A binder for this site on a bacterial phosphoribosyltransferase had to cover exposed hydrocarbon, spread over helices and loops, while accommodating the charged side chains and backbone polar groups around it. Covering greasy surface releases water, but burying a polar group without a partner carries a cost. All structures and binding effects described here were computed, and none was measured experimentally.

Target sequence: MRIISESEFAARIRALLADTRPNVGSVTGPGRSGAIAAVYASHILGVPFIPYGSKVPTHLGSLLIIDTAMESGATLRKAERRYAEASPVVLACYEEPPRVAFWYEARKPQRYRHENDNGPMWEVA

Starting minibinder, 90 residues: QEELEKEIRKMISAFRSRAKDFEDEAEEAEENKEEYSEEEEEYLEIMAEALLILANLYSEELESLAKAGDEEELEKLLKHMEETYKSFNQ

A model of the two together, with the target as the first chain:
């Protein structure tokens, strides 16, 4: 199984955003995968990242809700309902779960399995 | 331009410091499951991870913009970082 690097992930999100050109003023994402996708989208779009569950500054415009993949869509539909008042736009980087892992899922084996200690990826994570 | 770069580096350090705050609380949550749920621990870990990724992205952008001498983009970056930082402190 192939591991998606940080640079490949960023390029995928950049391509998605260039194609869809969402008109939004902030971005969030549910769970770990959504938060990571939202962080990259926030950086690429130049709009604030909002932790999922927090109040959204609706004066900045519509909210982008983004995740890495859409399985059944239940998670993203729940997120969309949660933020209905923010006029959300919903995107997924992959329309179905890819048969890959992501760099943030592949920590140093000892770190991931035993406890978050010192290391580049978990330190970032 | 030098002042903008210094302010941005200061903000990058603030993101990393805030991430450490979340990491420390997540460690406490792991050790004190009577007061923290698994969901709360996961949230703290996600916040720390998001802050660290942002810090790295901002650092790379600072390098690029500083080399280009683009003060207008440096000002936009600083403003963006400040707005995002506020979102973690609600």
């Amino acid at each position: 199984m192939r591991i998606i690097s940080e640079s490949e992930f960023a390029a995928r999100i950049r391509a998605l955003l260039a194609d869809t050109r969402p008109n939004v003023g902030s971005v969030t994402g549910p769970g770990r995968s959504g938060a990571i996708a939202a962080v990259y989208a926030s950086h690429i779009l130049g709009v604030p990242f909002i932790p999922y569950g927090s109040k959204v500054p609706t004066h900045l415009g519509s909210l982008l809700i983004i995740d890495t993949a859409m399985e059944s869509g239940a998670t993203l539909r729940k997120a969309e309902r949660r933020y209905a008042e923010a006029s959300p736009v919903v995107l997924a980087c992959y329309e179905e779960p890819p048969r890959v892992a992501f760099w943030y899922e592949a920590r140093k084996p000892q770190r991931y399995r035993h406890e978050n200690d010192n290391g580049p990826m978990w330190e970032v994570a | 331009q030098e002042e903008l770069e210094k302010e941005i580096r200061k903000m990058i350090s603030a993101f990393r410091s805030r991430a450490k705050d979340f990491e420390d609380e997540a460690e406490e949550a792991e050790e004190n499951k009577e007061e923290y749920s698994e969901e709360e621990e996961e949230y703290l870990e996600i916040m720390a991870e998001a802050l660290l990724i942002l810090a790295n992205l901002y650092s790379e952008e600072l390098e690029s913009l500083a080399k280009a001498g683009d003060e207008e983009e440096l000002e936009k970056l600083l403003k963006h970082m400040e707005e995002t930082y506020k979102s973690f402190n609600q």

The binder presented its second and third helices to the target. Each mutant was made from, and compared with, the best design up to that point, called the template. Substitutions always refer to the binder.

## Mutant 1

With p.Glu49Arg, p.Leu54Met and p.Thr84Ile, predicted binding was much weaker. On binder helix 2, Glu49 had formed a salt bridge with target Arg32, whereas Arg49 only grazed target Ile36, Trp103 and Tyr104. Met54 kept target Val39 and added Phe49, Ile84 on helix 3 rested against target Pro48, and the binder moved. Replacing an ion pair with like charges was a plausible cause, although it was not tested alone. The starting design remained the template.

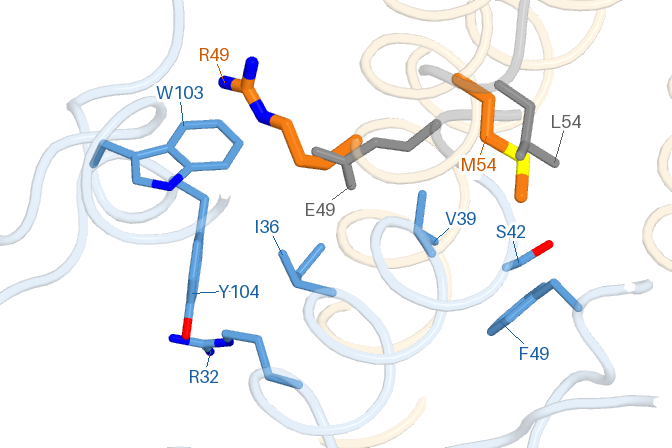
Substitutions p.Glu49Arg and p.Leu54Met near target Arg32, Ile36, Val39 and Phe49, with old side chains gray, new ones orange and target residues blue. Dashes in these pictures mark polar contacts in a single prediction; the text follows the consensus of the predictions, so the two can differ.

## Mutant 2

The pair p.Ile53Leu and p.Ser87Ala was predicted to be advantageous. Leu53 retained the isoleucine's contacts with target Val39 and Tyr40, but not Ile36. On helix 3, Ser87 had hydrogen-bonded to the backbone of target Phe49; Ala87 instead lay against target Ile50 and Pro51 and bonded through its own backbone to Ser54. As the binder resettled, its Leu54 reached target Phe49. A better nonpolar fit may have explained the gain, and both substitutions entered the template.

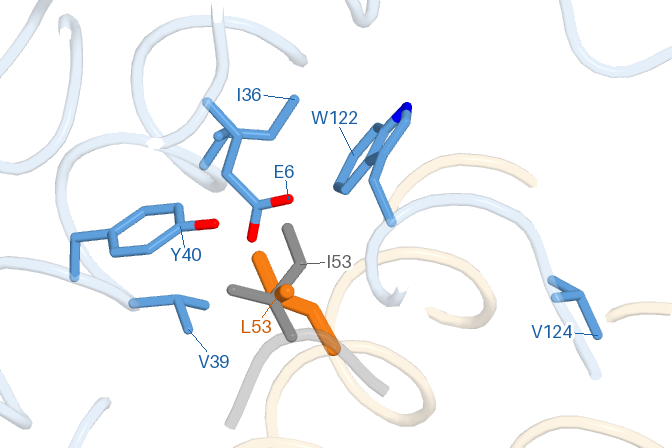
Substitution p.Ile53Leu beside target Ile36, Val39 and Tyr40.

## Mutant 3

Together, p.Glu49Asp and p.Phe88Met were predicted to be tolerated. The shorter Asp49 still paired with target Arg32 and also engaged Arg107, while binder Glu45 gained a bridge to Arg32. On helix 3, Met88 gave up the phenylalanine's packing with target Phe49 and Pro51, merely brushing Pro51 and Ser54. Added ion pairs may have offset lost packing. The template was unchanged.

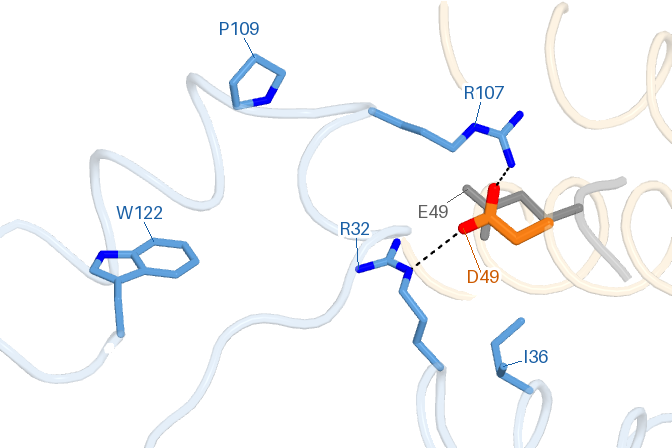
Substitution p.Glu49Asp with target Arg32 and Arg107.

## Mutant 4

Predicted affinity decreased sharply with p.Glu49Leu, p.Leu53Ser and p.Glu83Asp, and none was kept. Leu49 exchanged the bridge to target Arg32 for contact with Ile36. Ser53 still met target Val39 but lost Tyr40, and Asp83 on helix 3 kept target Pro48 but lost Leu60. A small hydroxyl side chain covers hydrophobic surface poorly, so position 53 was a likely contributor.

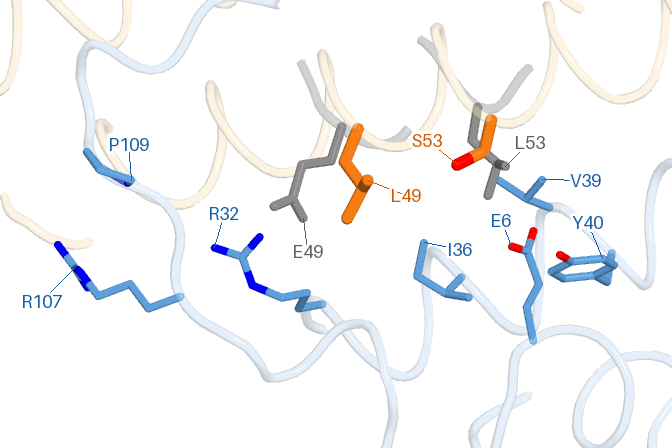
Substitutions p.Glu49Leu and p.Leu53Ser near target Arg32, Ile36, Val39 and Tyr40.

## Mutant 5

Substitutions p.Asp21Glu and p.Tyr43Gln were predicted to be harmless. Position 21, on helix 1, stayed clear of the target. On helix 2, Gln43 replaced a glancing contact with target Tyr52 by a hydrogen bond to its backbone. Such peripheral bonds compete with water, which might explain the lack of benefit. Neither substitution was adopted.

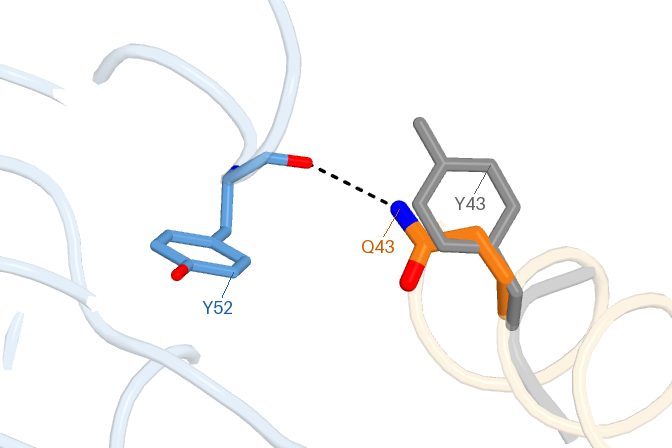
Substitution p.Tyr43Gln beside target Tyr52.

## Mutant 6

The combination of p.Lys20Arg, p.Glu49Ala and p.Leu54Ile was expected to reduce affinity and was set aside. Position 20 lay outside the interface. Ala49 scarcely reached target Arg32, although binder Glu45 picked up a bridge to it. Ile54 met the same target residues as leucine, Val39 and Phe49, in an altered binding orientation. Either truncation at 49 or the β-branched shape at 54 could have been responsible.

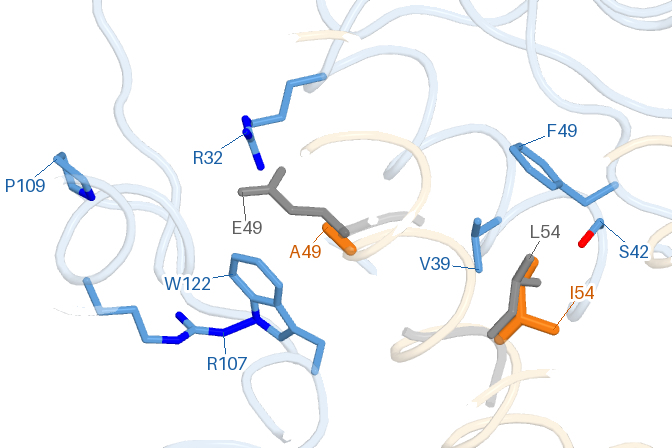
Substitutions p.Glu49Ala and p.Leu54Ile near target Arg32, Val39 and Phe49.

## Mutant 7

For p.Leu52Gln, p.Leu54Arg and p.Tyr58Trp, all on helix 2, predicted binding was weaker. Arg54 hydrogen-bonded to target Ser42 and His43 but abandoned Phe49. Trp58 lost the tyrosine's contact with target His43, position 52 made no lasting contact, and binder Glu83 left target Pro48 and Leu60. The new bonds apparently did not repay placing a charge in a nonpolar patch. The template stood.

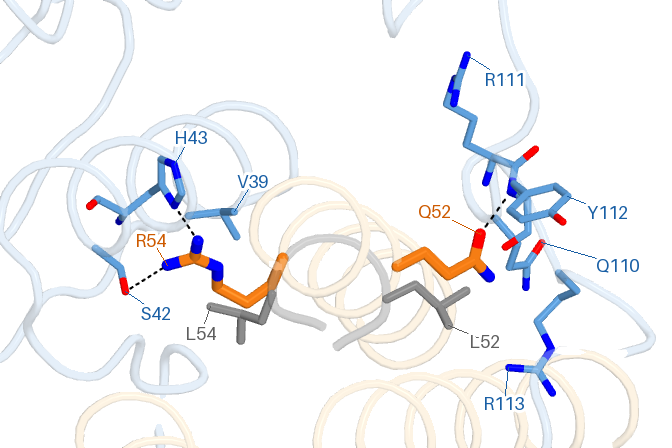
Substitutions p.Leu54Arg and p.Leu52Gln, with target Val39, Ser42 and His43 among the residues drawn.

## Mutant 8

Predicted affinity increased with p.Glu3Pro, p.Leu52Asn and p.Glu83Leu. Positions 3 and 52 did not engage the target before or after. Leu83 touched target Pro48 and Leu60 more lightly than glutamate had, and the binder shifted, its Glu45 bridging to target Arg32 and its Gln90 losing contact with target Lys55. Removing a carboxylate from nonpolar surroundings may have helped, but the contacts did not single out a cause. All three substitutions were carried into the template.

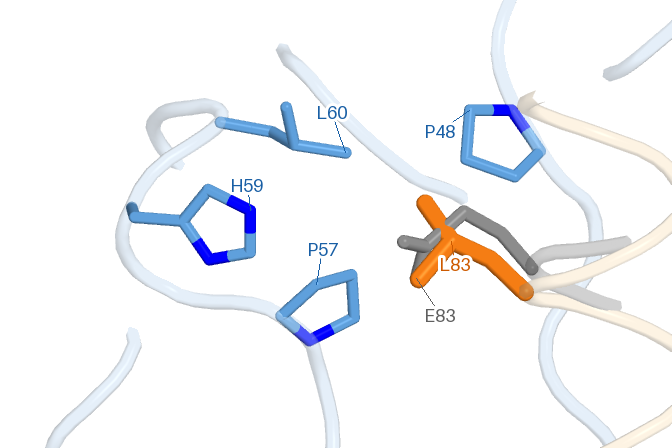
Substitution p.Glu83Leu near target Pro48 and Leu60.

## Mutant 9

Predicted affinity was essentially unchanged by p.Lys20Gln and p.Ala50Ser, which were not retained. Position 20 again made no contact. Ser50, on helix 2, sat against target Phe49 just as alanine had, suggesting that this spot could accommodate a hydroxyl on a small side chain.

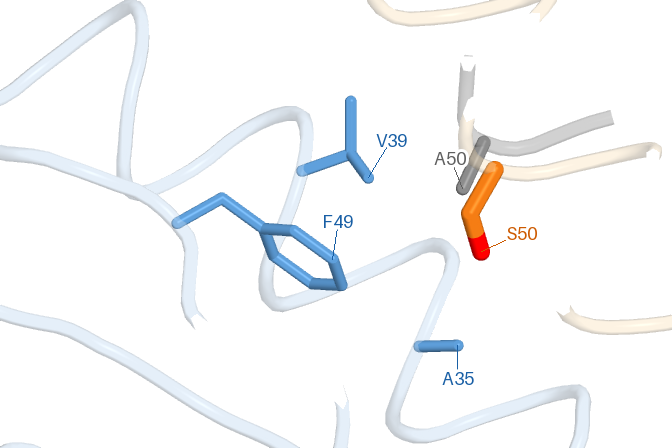
Substitution p.Ala50Ser with target Ala35, Val39 and Phe49.

## Mutant 10

The helix 2 substitutions p.Asn56Ser and p.Glu61Arg were predicted to be tolerated. Position 56 stayed off the interface. Glu61 had lain against target His43 and hydrogen-bonded to it; Arg61 kept the contact and bonded to that residue's backbone. The sign of the charge seemed to matter little here, and the template was left alone.

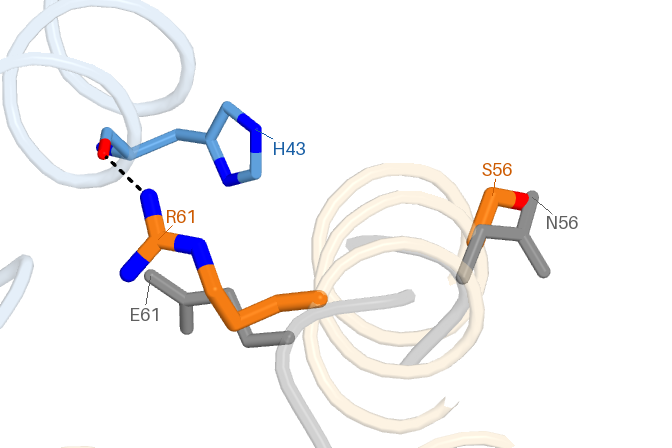
Substitutions p.Glu61Arg and p.Asn56Ser, shown with target His43.

## Mutant 11

Introducing p.Tyr58Ser and p.His80Trp left predicted binding about the same. Position 58 had no persistent partner in this template. On helix 3, His80 had rested on target Val47 and Pro48, whereas Trp80 spread over Ser42, His43, Gly46 and Val47, hydrogen-bonding to Ser42 and the Val47 backbone. Binder Ala87, however, lost target Pro51 and Ser54, so gains at one end of the helix may have been cancelled at the other. Neither substitution was kept.

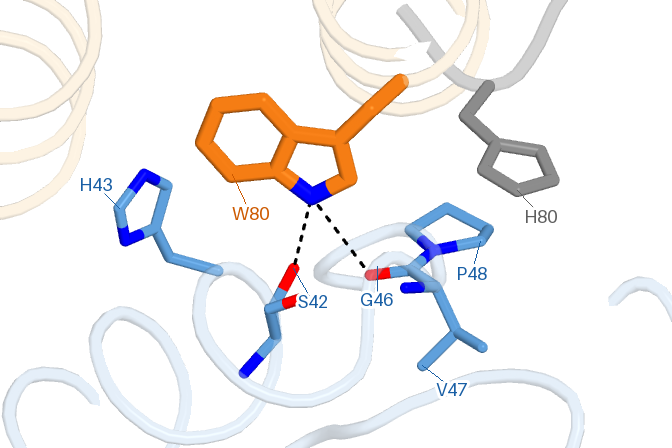
Substitution p.His80Trp among target Ser42, His43, Gly46, Val47 and Pro48.

## Mutant 12

Both p.Glu30Ala and p.Thr84Ser were introduced, and the pair was predicted to be harmless. Position 30, on helix 1, was not in steady reach of the target. Ser84 preserved the threonine's hydrogen bond to the backbone of target Phe49 but lost the nonpolar contact, implying that the methyl group contributed little. The template carried on unaltered.

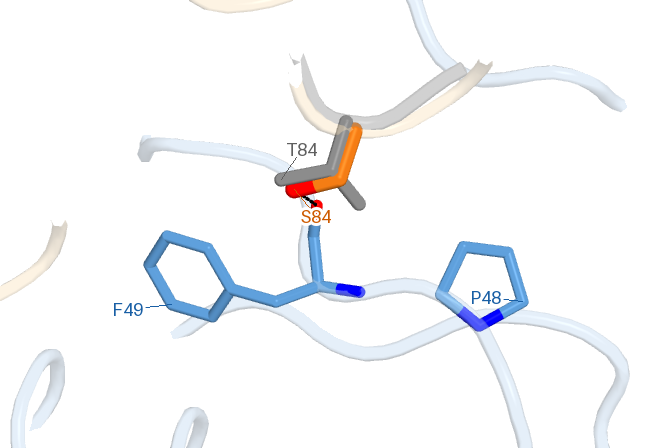
Substitution p.Thr84Ser beside target Pro48 and Phe49.

## Mutant 13

The pair p.Ile46Pro and p.Phe88Leu was predicted to be severely damaging and was discarded. Pro46 kept target Arg32 but lost Gly31, and Leu88 kept target Pro51 but lost Phe49. Along helix 2, binder Glu45, Met47 and Ala50 parted from target Arg32, Pro51 and Phe49, respectively. Proline lacks the amide hydrogen that a helix needs, and since methionine had been tolerated at 88, distortion at 46 was the likelier cause.

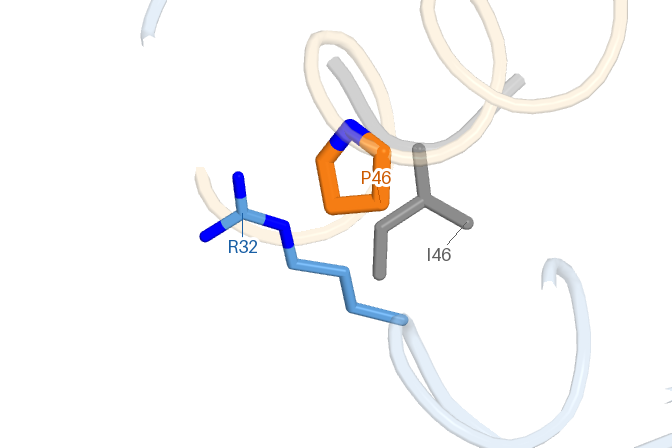
Substitution p.Ile46Pro near target Arg32, with the old binder superimposed on the new pose.

## Mutant 14

No appreciable change in predicted affinity followed p.Ala14Asp, p.Ala50Ser and p.Tyr85Phe. Positions 14 and 85, on helices 1 and 3, had no stable target partner in either form. Ser50 again maintained the contact with target Phe49, in agreement with mutant 9. None was carried forward.

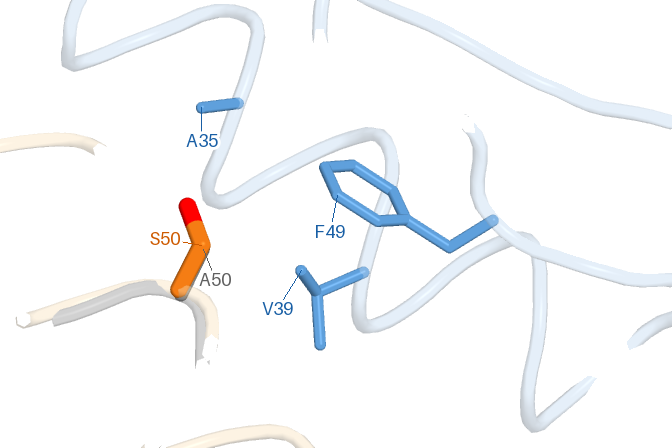
Substitution p.Ala50Ser near target Val39 and Phe49.

## Mutant 15

The set p.Ala50Ser, p.Glu61Arg and p.Glu63Ala was predicted to be tolerated, and the template stayed. Ser50 and Arg61 preserved contacts with target Phe49 and His43, respectively, while position 63 had none. Binder Glu45 traded its bridge to target Arg32 for contact with Gln110, suggesting that this ion pair was dispensable.

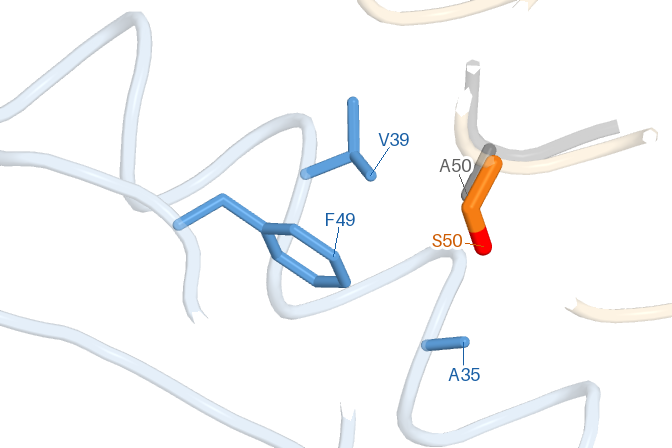
Substitution p.Ala50Ser facing target Ala35, Val39 and Phe49.

## Mutant 16

Collectively, p.Leu54Phe, p.Glu61Asp and p.Phe88Trp were predicted to be harmful. Phe54 added target Ser42 to Val39 and Phe49, Asp61 still bonded to target His43, and Trp88 gained a hydrogen bond to the target Phe49 backbone. Yet the binder moved, pulling its Leu53 off target Val39 and Tyr40 and its Glu45 off Arg32. The larger rings may have propped the interface open. None was adopted.

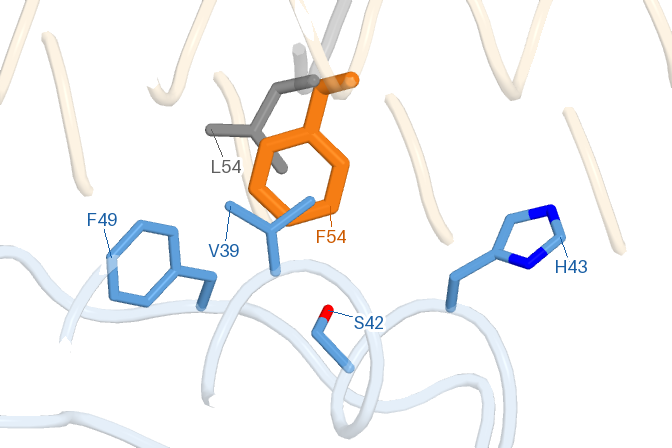
Substitution p.Leu54Phe among target Val39, Ser42, His43 and Phe49.

## Mutant 17

With p.Tyr58His, p.Leu83Val and p.Phe88Met, predicted binding was comparable to that of the template, which was retained. His58 stayed clear of the target. Val83 nestled against target Pro48, Pro57 and Leu60, more closely than leucine had, but Met88 again lost target Phe49. Binder Ala50 and Ala87 also lost target Phe49 and Pro51, respectively. The packing changes may have balanced out.

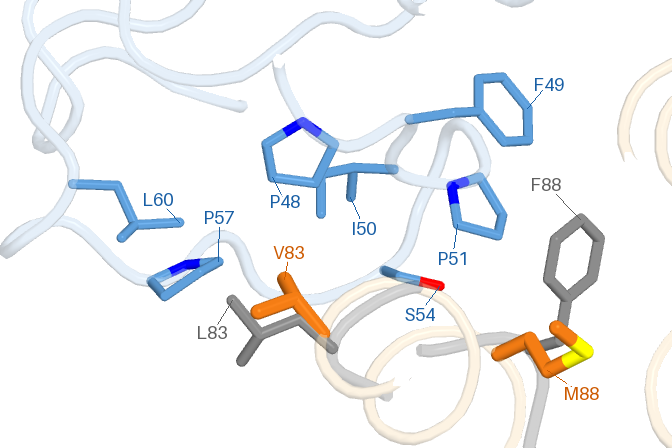
Substitutions p.Leu83Val and p.Phe88Met with target Pro48, Phe49, Pro51, Pro57 and Leu60.

## Mutant 18

Substitutions p.Glu49Met and p.Glu61Arg were predicted to be neutral and were not kept. Arg61 again bonded to the backbone of target His43. Met49 replaced the salt bridge by lying along target Arg32 and Ile36. A charge at 49 was thus not essential in this template, perhaps because a long, flexible chain could cover the arginine while binder Glu45 supplied a countercharge.

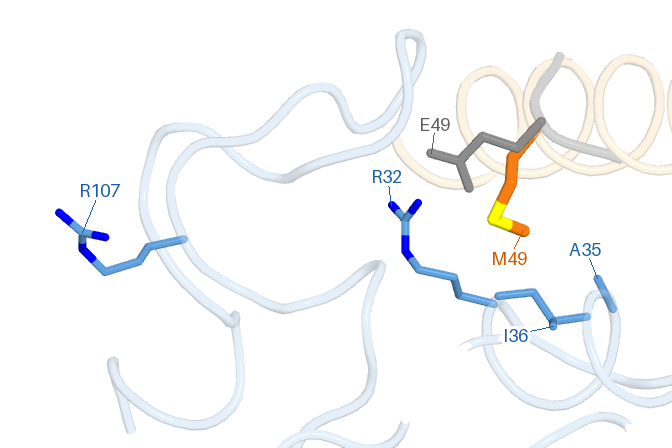
Substitution p.Glu49Met beside target Arg32 and Ile36.

## The resulting design

Mutant 8 was the best design overall, carrying p.Glu3Pro, p.Leu52Asn, p.Ile53Leu, p.Glu83Leu and p.Ser87Ala. Its predicted binding was stronger than that of the starting design, and its interface was modelled with confidence.

Final sequence: QEPLEKEIRKMISAFRSRAKDFEDEAEEAEENKEEYSEEEEEYLEIMAEALNLLANLYSEELESLAKAGDEEELEKLLKHMELTYKAFNQ

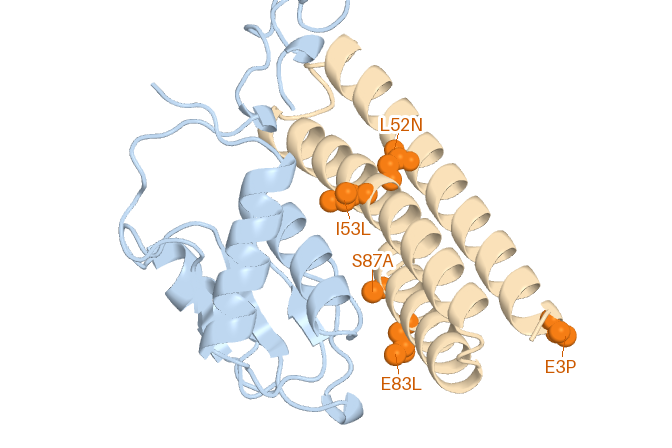
The final complex, with the target pale blue, the binder pale orange and side chains that differ from the start as orange spheres.

## What the predictions favored

The predictions favored medium-sized aliphatic side chains on helix 2, with binder Leu53, Leu54 and Leu57 covering target Val39, Tyr40, His43 and Phe49. Every mutant that replaced Leu54 had weaker predicted binding, although each carried other substitutions. Binder Ile46 covered target Gly31 and Arg32, Met47 met target Pro51, and a small alanine or serine suited position 50.

Around target Arg32, the final design placed binder Glu42, Glu45 and Glu49; position 49 also accepted aspartate or methionine. Position 61 could engage target His43 with either glutamate or arginine.

Along the target loop from Val47 to Ser54, the favored helix 3 offered histidine or tryptophan at 80, leucine or valine at 83, a hydroxyl at 84, alanine at 87, and phenylalanine or methionine at 88.

The features to avoid, inferred from mutants with several substitutions each, were proline at binder position 46, arginine or truncation to alanine at 49, a small polar residue at 53, and charge or aromatic bulk at 54. Extra hydrogen bonds were not enough to raise predicted affinity when existing nonpolar contacts were lost.